The target is a YbaK/aminoacyl-tRNA synthetase-associated domain-containing protein. Its site spans several strands and the neighboring loops and helices, mixing hydrophobic and charged side chains. The binder is a helical minibinder of 82 residues.

Target sequence: MEDSLKHWLTDHNIHYVLHTHPAVFTVPEAKIHCGHIPGTHCKNLFLKNKKTEQLYLVTIPHEKRLDLNQFRRMIGAPKIRFAEPEVLAEVLGITPGAVSPIGLVNDTSNRVFFIIDEIVWNAEEVCCHPNINTETLQIPKADFHKLIKSTRTTLEIKNLPYLEPANHEN

Starting binder: GGAQRARDYERLWYLLAMALLNGDQDIAFEIIDDAMRANPRLRRLLAGRYRRWRRLPPGERRRKLQELIRELQDMERAAAAQ

Here is the predicted structure of the unmutated complex.
């Protein structure tokens, strides 16, 4: 991870175990290279309301598939789409493949609403990329909560809507 | 120019990759539809495929979308070299 992020974590007394691995871009690759790391592994969706420009980071368990249509209805925003890669770079300072809640450290203007599934929020440990997809931080619940609260992001903890598992379809 | 076309291809393949990462093909087709409305070059490239692929079984649709992502990545690299 970059030195500025490492200093930020230290300054806020965030405890973690650092794991280094080959670059991961997909859930199957993450399972191969990161599956031995204890804790709840996550999938992170960076979304934008195309009408209002409001940004959302949505964090769910890695094995789940967010039902985006039901999500739109839940929050009353039918124009939500995946945010473009330029917006990801501008707001979170990260590239595709490294999206995680830790990227909220870079959202100094608090443009992003953070929405997290209660399963991940209540997990004993959470696994997050520290803005690079060759590293994973294993973070205890209390430290993860402190991390998110220290970013001053707007936080919503929800029971999120999911699609059926892909294994039950052709 | 070349740089703008490369950005247009990158945006599309990135967004499609995110939809497939979430395993949501309906959103992938929504992304294609939005891209075609915004960009005549992409409309010419994709309109026939969009119509044919919607009628395919989910497994075949996923393969076609993955092939499209690779094609767009190749087109991005070619356009960036211009």
């Amino acid at each position: 991870m970059e030195d500025s992020l490492k200093h930020w974590l230290t300054d806020h007394n965030i405890h973690y175990v650092l794991h280094t691995h080959p670059a991961v871009f997909t859930v199957p690759e993450a399972k191969i290279h990161c599956g031995h790391i204890p804790g709840t592994h996550c999938k992170n969706l960076f979304l934008k309301n195309k009408k209002t420009e409001q940004l959302y980071l949505v964090t769910i368990p890695h094995e789940k598939r967010l039902d985006l249509n039901q999500f739109r209805r839940m929050i009353g925003a039918p124009k939500i789409r995946f945010a473009e890669p330029e917006v990801l770079a501008e707001v979170l300072g990260i590239t595709p493949g490294a999206v995680s809640p830790i990227g909220l450290v870079n959202d100094t203007s608090n443009r992003v609403f953070f929405i997290i599934d209660e399963i991940v929020w209540n997990a004993e440990e959470v696994c997050c990329h520290p803005n690079i997809n060759t590293e994973t931080l294993q973070i205890p619940k209390a430290d993860f909560h402190k991390l998110i609260k220290s970013t001053r992001t707007t936080l919503e903890i929800k029971n999120l809507p999911y699609l059926e598992p892909a294994n039950h379809e052709n | 120019g070349g740089a703008q076309r490369a950005r247009d291809y990158e945006r599309l393949w990135y967004l499609l990759a995110m939809a497939l990462l979430n395993g949501d093909q309906d959103i992938a087709f929504e992304i294609i539809d939005d891209a075609m409305r915004a960009n005549p070059r992409l409309r010419r490239l994709l309109a026939g495929r969009y119509r044919r692929w919607r009628r395919l079984p989910p497994g075949e649709r996923r393969r076609k979308l993955q092939e499209l992502i690779r094609e767009l990545q190749d087109m991005e690299r070619a356009a960036a070299a211009q």

Every structure and outcome here is computed, so each is a plausible estimate rather than a measurement.

At the start, binder L15 and M18 in helix 1 and I27 in helix 2 gather around target F82. At the end of helix 1, binder N22 hydrogen-bonds to the backbone of target L66. Salt bridges join binder R11 to target E86, and binder E30 to target R72 and R81. Each candidate is built on the current lead, initially this design, and compared with it. All edits are to the binder.

With R11->K/N22->Q, predicted binding is reduced. The lysine lies against target E84 and P85 but lacks the salt bridge to E86. The longer glutamine keeps the hydrogen bond to target L66, while its packing moves from R65 and L66 to L45 and F82. Even conservative edits rearrange contacts, and either could be responsible.

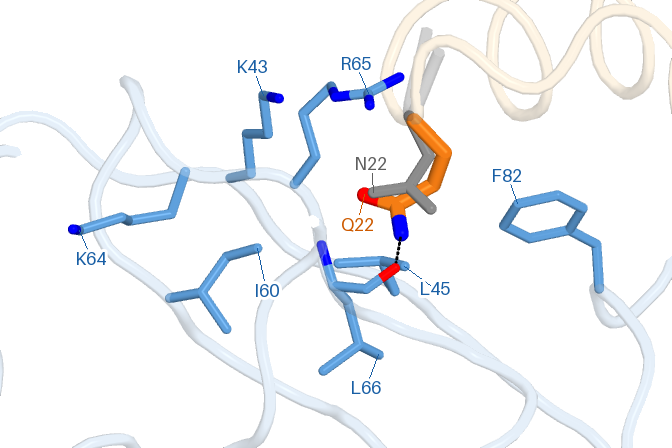
N22->Q near target L45, R65, L66 and F82, with the old side chain gray, the new one orange and target residues blue. Throughout, dashed lines are the polar contacts of just the one model drawn; the text goes by what most predictions agree on, which may be fewer bonds.

R7->Y/M18->E/I31->F ranks far lower, and no reliable bound arrangement emerges. Binder R7 and I31 only graze the target in the current lead, whereas M18 rests on target F82. A charge beside that aromatic ring may be costly, though the edit is not tested alone.

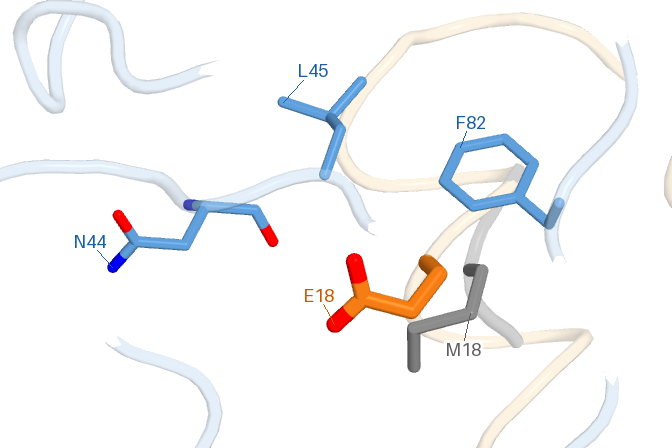
M18->E with target N44, L45 and F82.

Computed binding drops sharply for A19->M/N22->G, leaving the binder's placement uncertain. Glycine removes the side chain that fits against target R65 and L66, while methionine adds bulk where alanine just reaches target F82. Both lost anchoring and crowding are plausible.

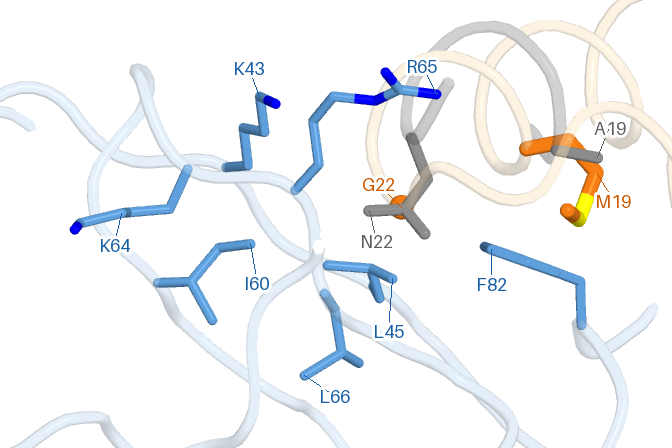
N22->G and A19->M with target R65, L66 and F82.

M18->Q/L21->S improves predicted binding and becomes the current lead. Glutamine still lies against target F82, and serine keeps the backbone hydrogen bond to target K43. Helix 1 becomes more polar without gaining charge, but these preserved contacts do not explain the gain.

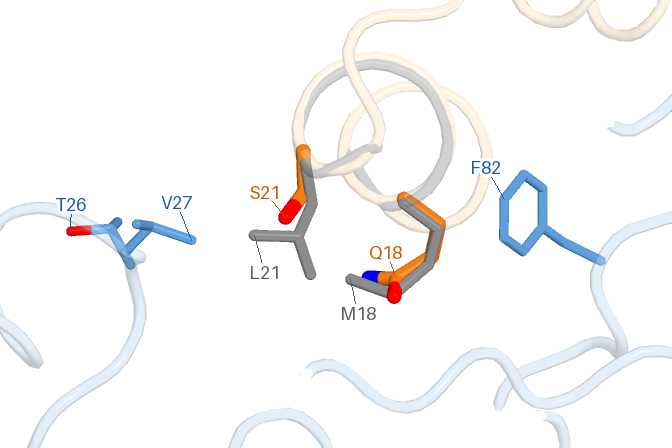
L21->S and M18->Q with target T26, V27 and F82.

R7->H/A19->W/R62->T is computed to be strongly unfavorable. Histidine hydrogen-bonds to target E86, tryptophan reaches target L68 and F82, and threonine in helix 4 makes no lasting contact. The binder shifts, its I27 leaving target F82 and its E30 losing target R72. The large ring may gain contacts by displacing its neighbors.

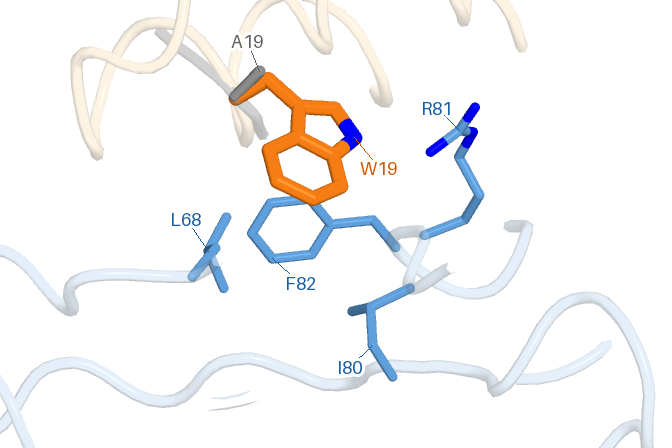
A19->W with target L68, I80, R81 and F82.

The candidate L15->Y/G23->Y/I27->W ranks much lower. All three positions keep their partners, with binder Y15 adding target E84 and binder Y23 leaning on target R65 and A166. Elsewhere, binder D24 loses target L163 and binder E30 loses target R72. Three larger side chains may fit poorly together despite the added contacts.

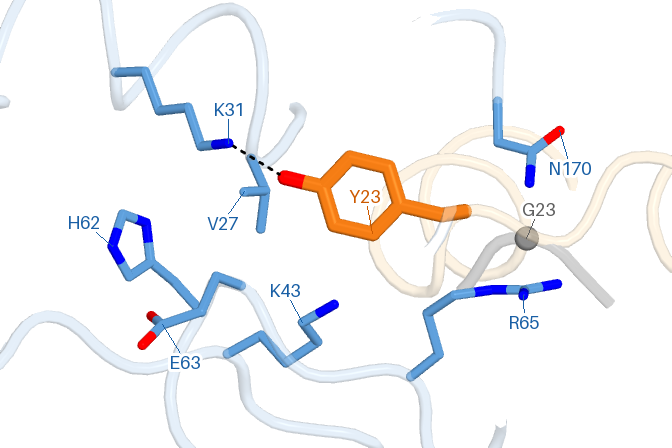
G23->Y with target K43, H62, E63 and R65.

For L20->F/R62->Q, computed binding goes down. Binder position 20 in helix 1 has no stable target contact before or after, and position 62 gives up only a faint touch on target H168 and N170. The contacts offer no clear explanation.

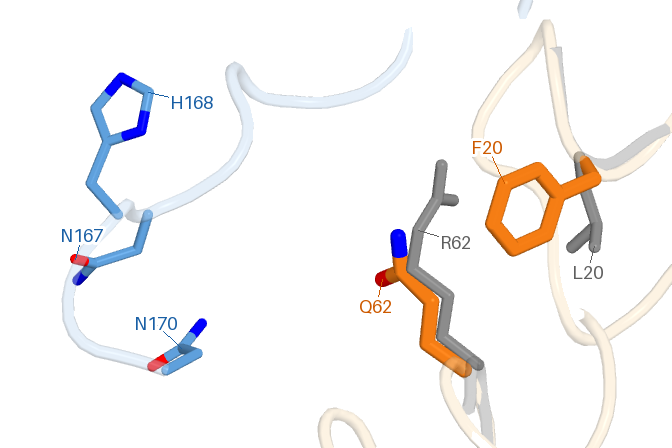
R62->Q and L20->F with target N167, H168 and N170.

N22->D/E30->Q greatly reduces predicted binding, and the complex has no dependable structure. Aspartate matches asparagine in shape but lacks its amide donor, probably needed for the bond to the target L66 backbone. Glutamine also removes the charge that binder E30 pairs with target R72 and R81.

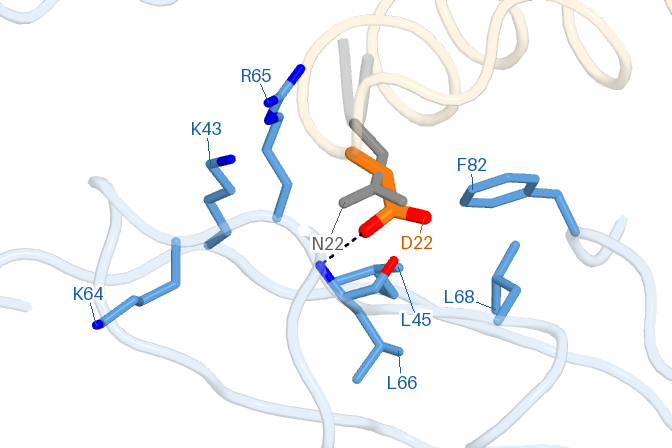
N22->D with target L45, R65 and L66.

R11->L/D24->V ranks far below the current lead. Leucine cannot form the salt bridge to target E86 and only brushes E84 and P85. In the binder loop, valine trades target L163 for L45 and F82, while nearby binder N22 loses its hydrogen bond to target L66. Weakening both polar anchors may outweigh the new hydrophobic contacts.

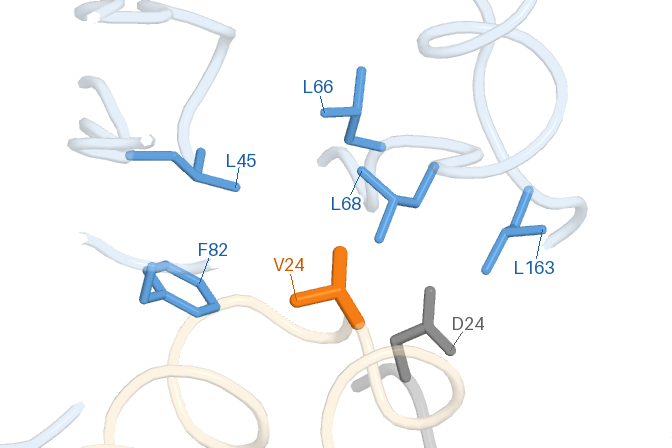
D24->V with target L45, L66, F82 and L163.

With A19->E/R62->I, computed binding falls steeply. Glutamate sits against target F82 and hydrogen-bonds to its backbone, while isoleucine finds no steady partner. The binder moves, and its N22 and G23 lose contacts with target R65. Again, a larger residue at binder position 19 seems to disturb the fit.

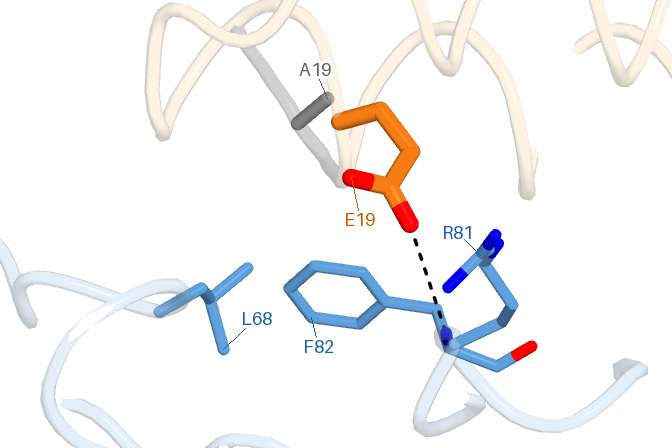
A19->E with target L68, R81 and F82.

E10->Q/G23->D is computed to be favorable, and both edits carry forward. Glutamine in helix 1 meets target P96, where glutamate has no stable contact. Aspartate keeps the loop's backbone hydrogen bond to target R65 and adds packing and a salt bridge there. The binder resettles, bringing its W13 onto target P96, though its E30 loses target R72. Both the charge pairing and fuller coverage of the proline may help.

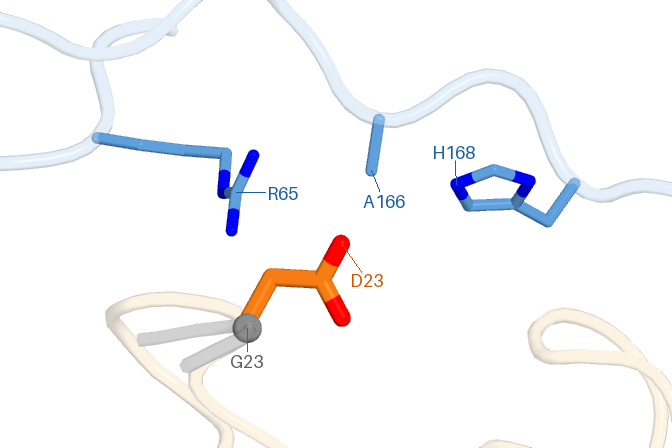
G23->D with target R65, A166 and H168.

Predicted binding is much reduced by N22->E/P58->M. Glutamate retains a hydrogen bond to target L66 and pairs with K43, but gives up R65. Binder Q10 and W13 also leave target P96. Position 58 in binder helix 4 has no steady contact either way, so suspicion falls on the longer, charged residue at 22.

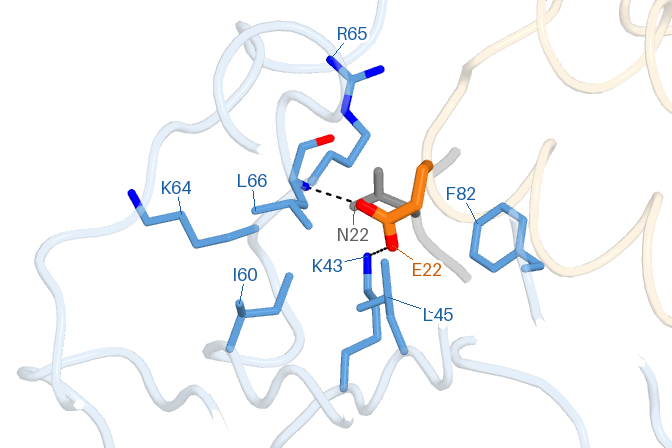
N22->E with target K43, L45, R65 and L66.

R11->L/W13->F/G59->H ranks lower. Leucine still touches target E84 but forfeits the salt bridges to E84 and E86. Phenylalanine loses the tryptophan's hold on target F25 and P96, and histidine loses glycine's marginal contact with target E169. The binder shifts, and the losses along helix 1 are the likeliest cause of the decline.

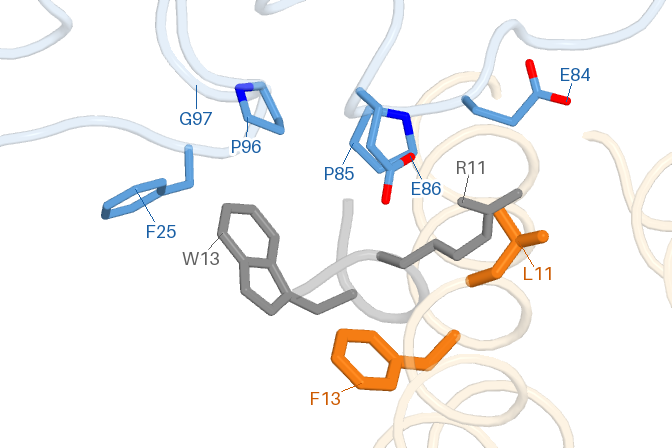
R11->L and W13->F with target F25, E84, E86 and P96.

A17->T/R70->K is computed to be unfavorable. Threonine in helix 1 skims target F25 just as alanine does, and position 70 in helix 4 stays without a stable partner. Binder D23 gains contact with target A166, but nothing at the interface accounts for the result.

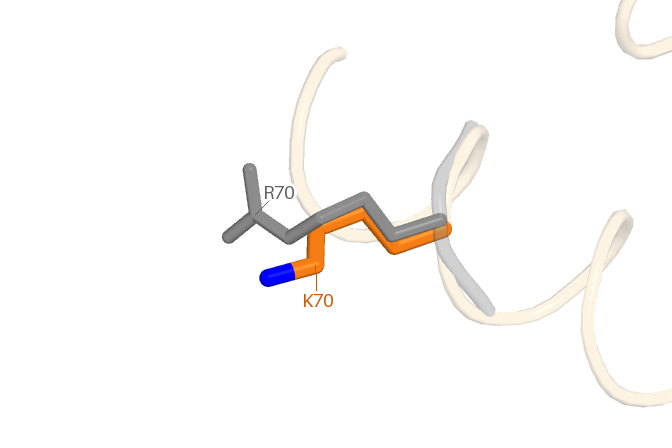
R70->K, with no target residue near enough to be drawn.

Computed binding goes down sharply with Q18->M/A19->F. In the current lead, binder Q18 both touches target F82 and hydrogen-bonds to the backbone of N44 and F46. Methionine cannot replace those bonds and lies against target K43, while phenylalanine meets target L45 and the binder changes position. The missing amide, the bulk at 19 or both could be responsible.

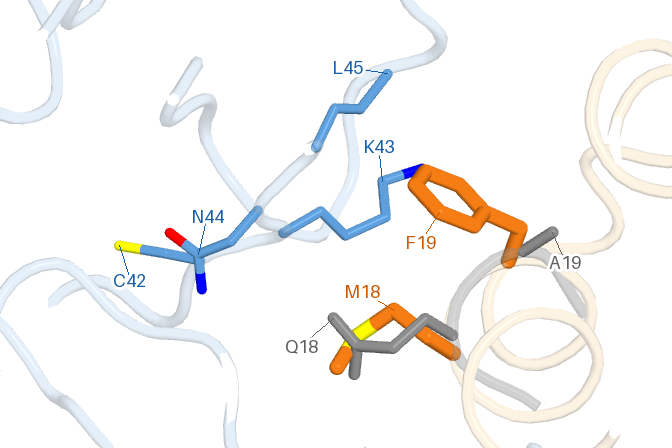
Q18->M and A19->F with target K43, N44 and L45, the old binder superimposed on the new pose.

D24->Y/R41->G/R70->K ranks higher and becomes the current lead. Where aspartate hardly reaches target L68, tyrosine lies across L66, L68 and F82 and hydrogen-bonds to the L66 backbone. Binder N22 gives up some packing but keeps its hydrogen bonds. The edits in helices 3 and 4 make no stable target contact, so an aromatic ring covering this hydrophobic patch is the probable, though unisolated, source of the gain.

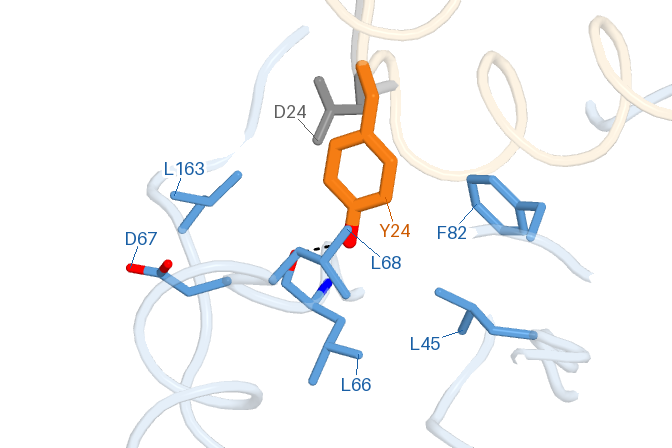
D24->Y with target L66, L68, F82 and L163.

This candidate is the best overall. It carries E10->Q/M18->Q/L21->S/G23->D/D24->Y/R41->G/R70->K, ranks far above the start and has a confidently predicted interface.

Final binder: GGAQRARDYQRLWYLLAQALSNDYQDIAFEIIDDAMRANPGLRRLLAGRYRRWRRLPPGERRRKLQELIKELQDMERAAAAQ

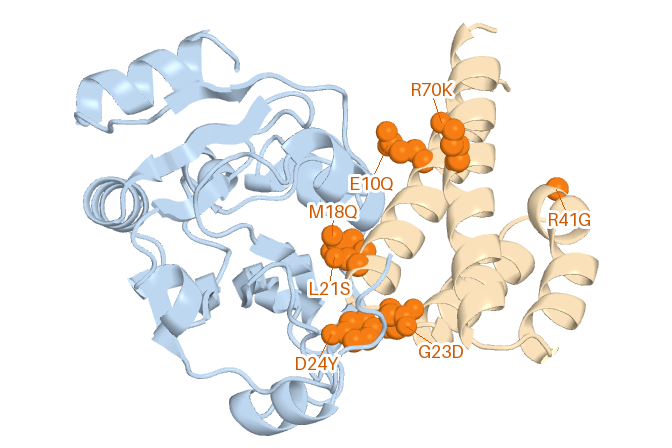
The final complex, with the target pale blue, the binder pale orange and side chains that differ from the start as orange spheres.

Against this target, the predictions favor an interface carried by binder helix 1 and the loop after it. Hydrophobic binder L15 and I27 cover target F82, and a tyrosine at 24 extends that cover to target L66 and L68. Aromatic binder W13 and Y14, joined by Q10, surround target P96. Neutral amides at binder positions 18 and 22 bond to the target backbone, and a small serine suffices at 21. Binder R11 suits the acidic target E86. An aspartate at binder 23 is favored beside target R65, although the final structure keeps their backbone hydrogen bond without the salt bridge.

The predictions disfavor candidates that enlarge binder A19, replace N22 or R11, put an acid at 18 or add several bulky aromatics to the interface at once. Every candidate replacing binder R62 also ranks lower, without a clear structural reason. Because the edits come in groups, these are patterns rather than isolated effects, but they suggest that a new contact is often a poor trade for an existing anchor.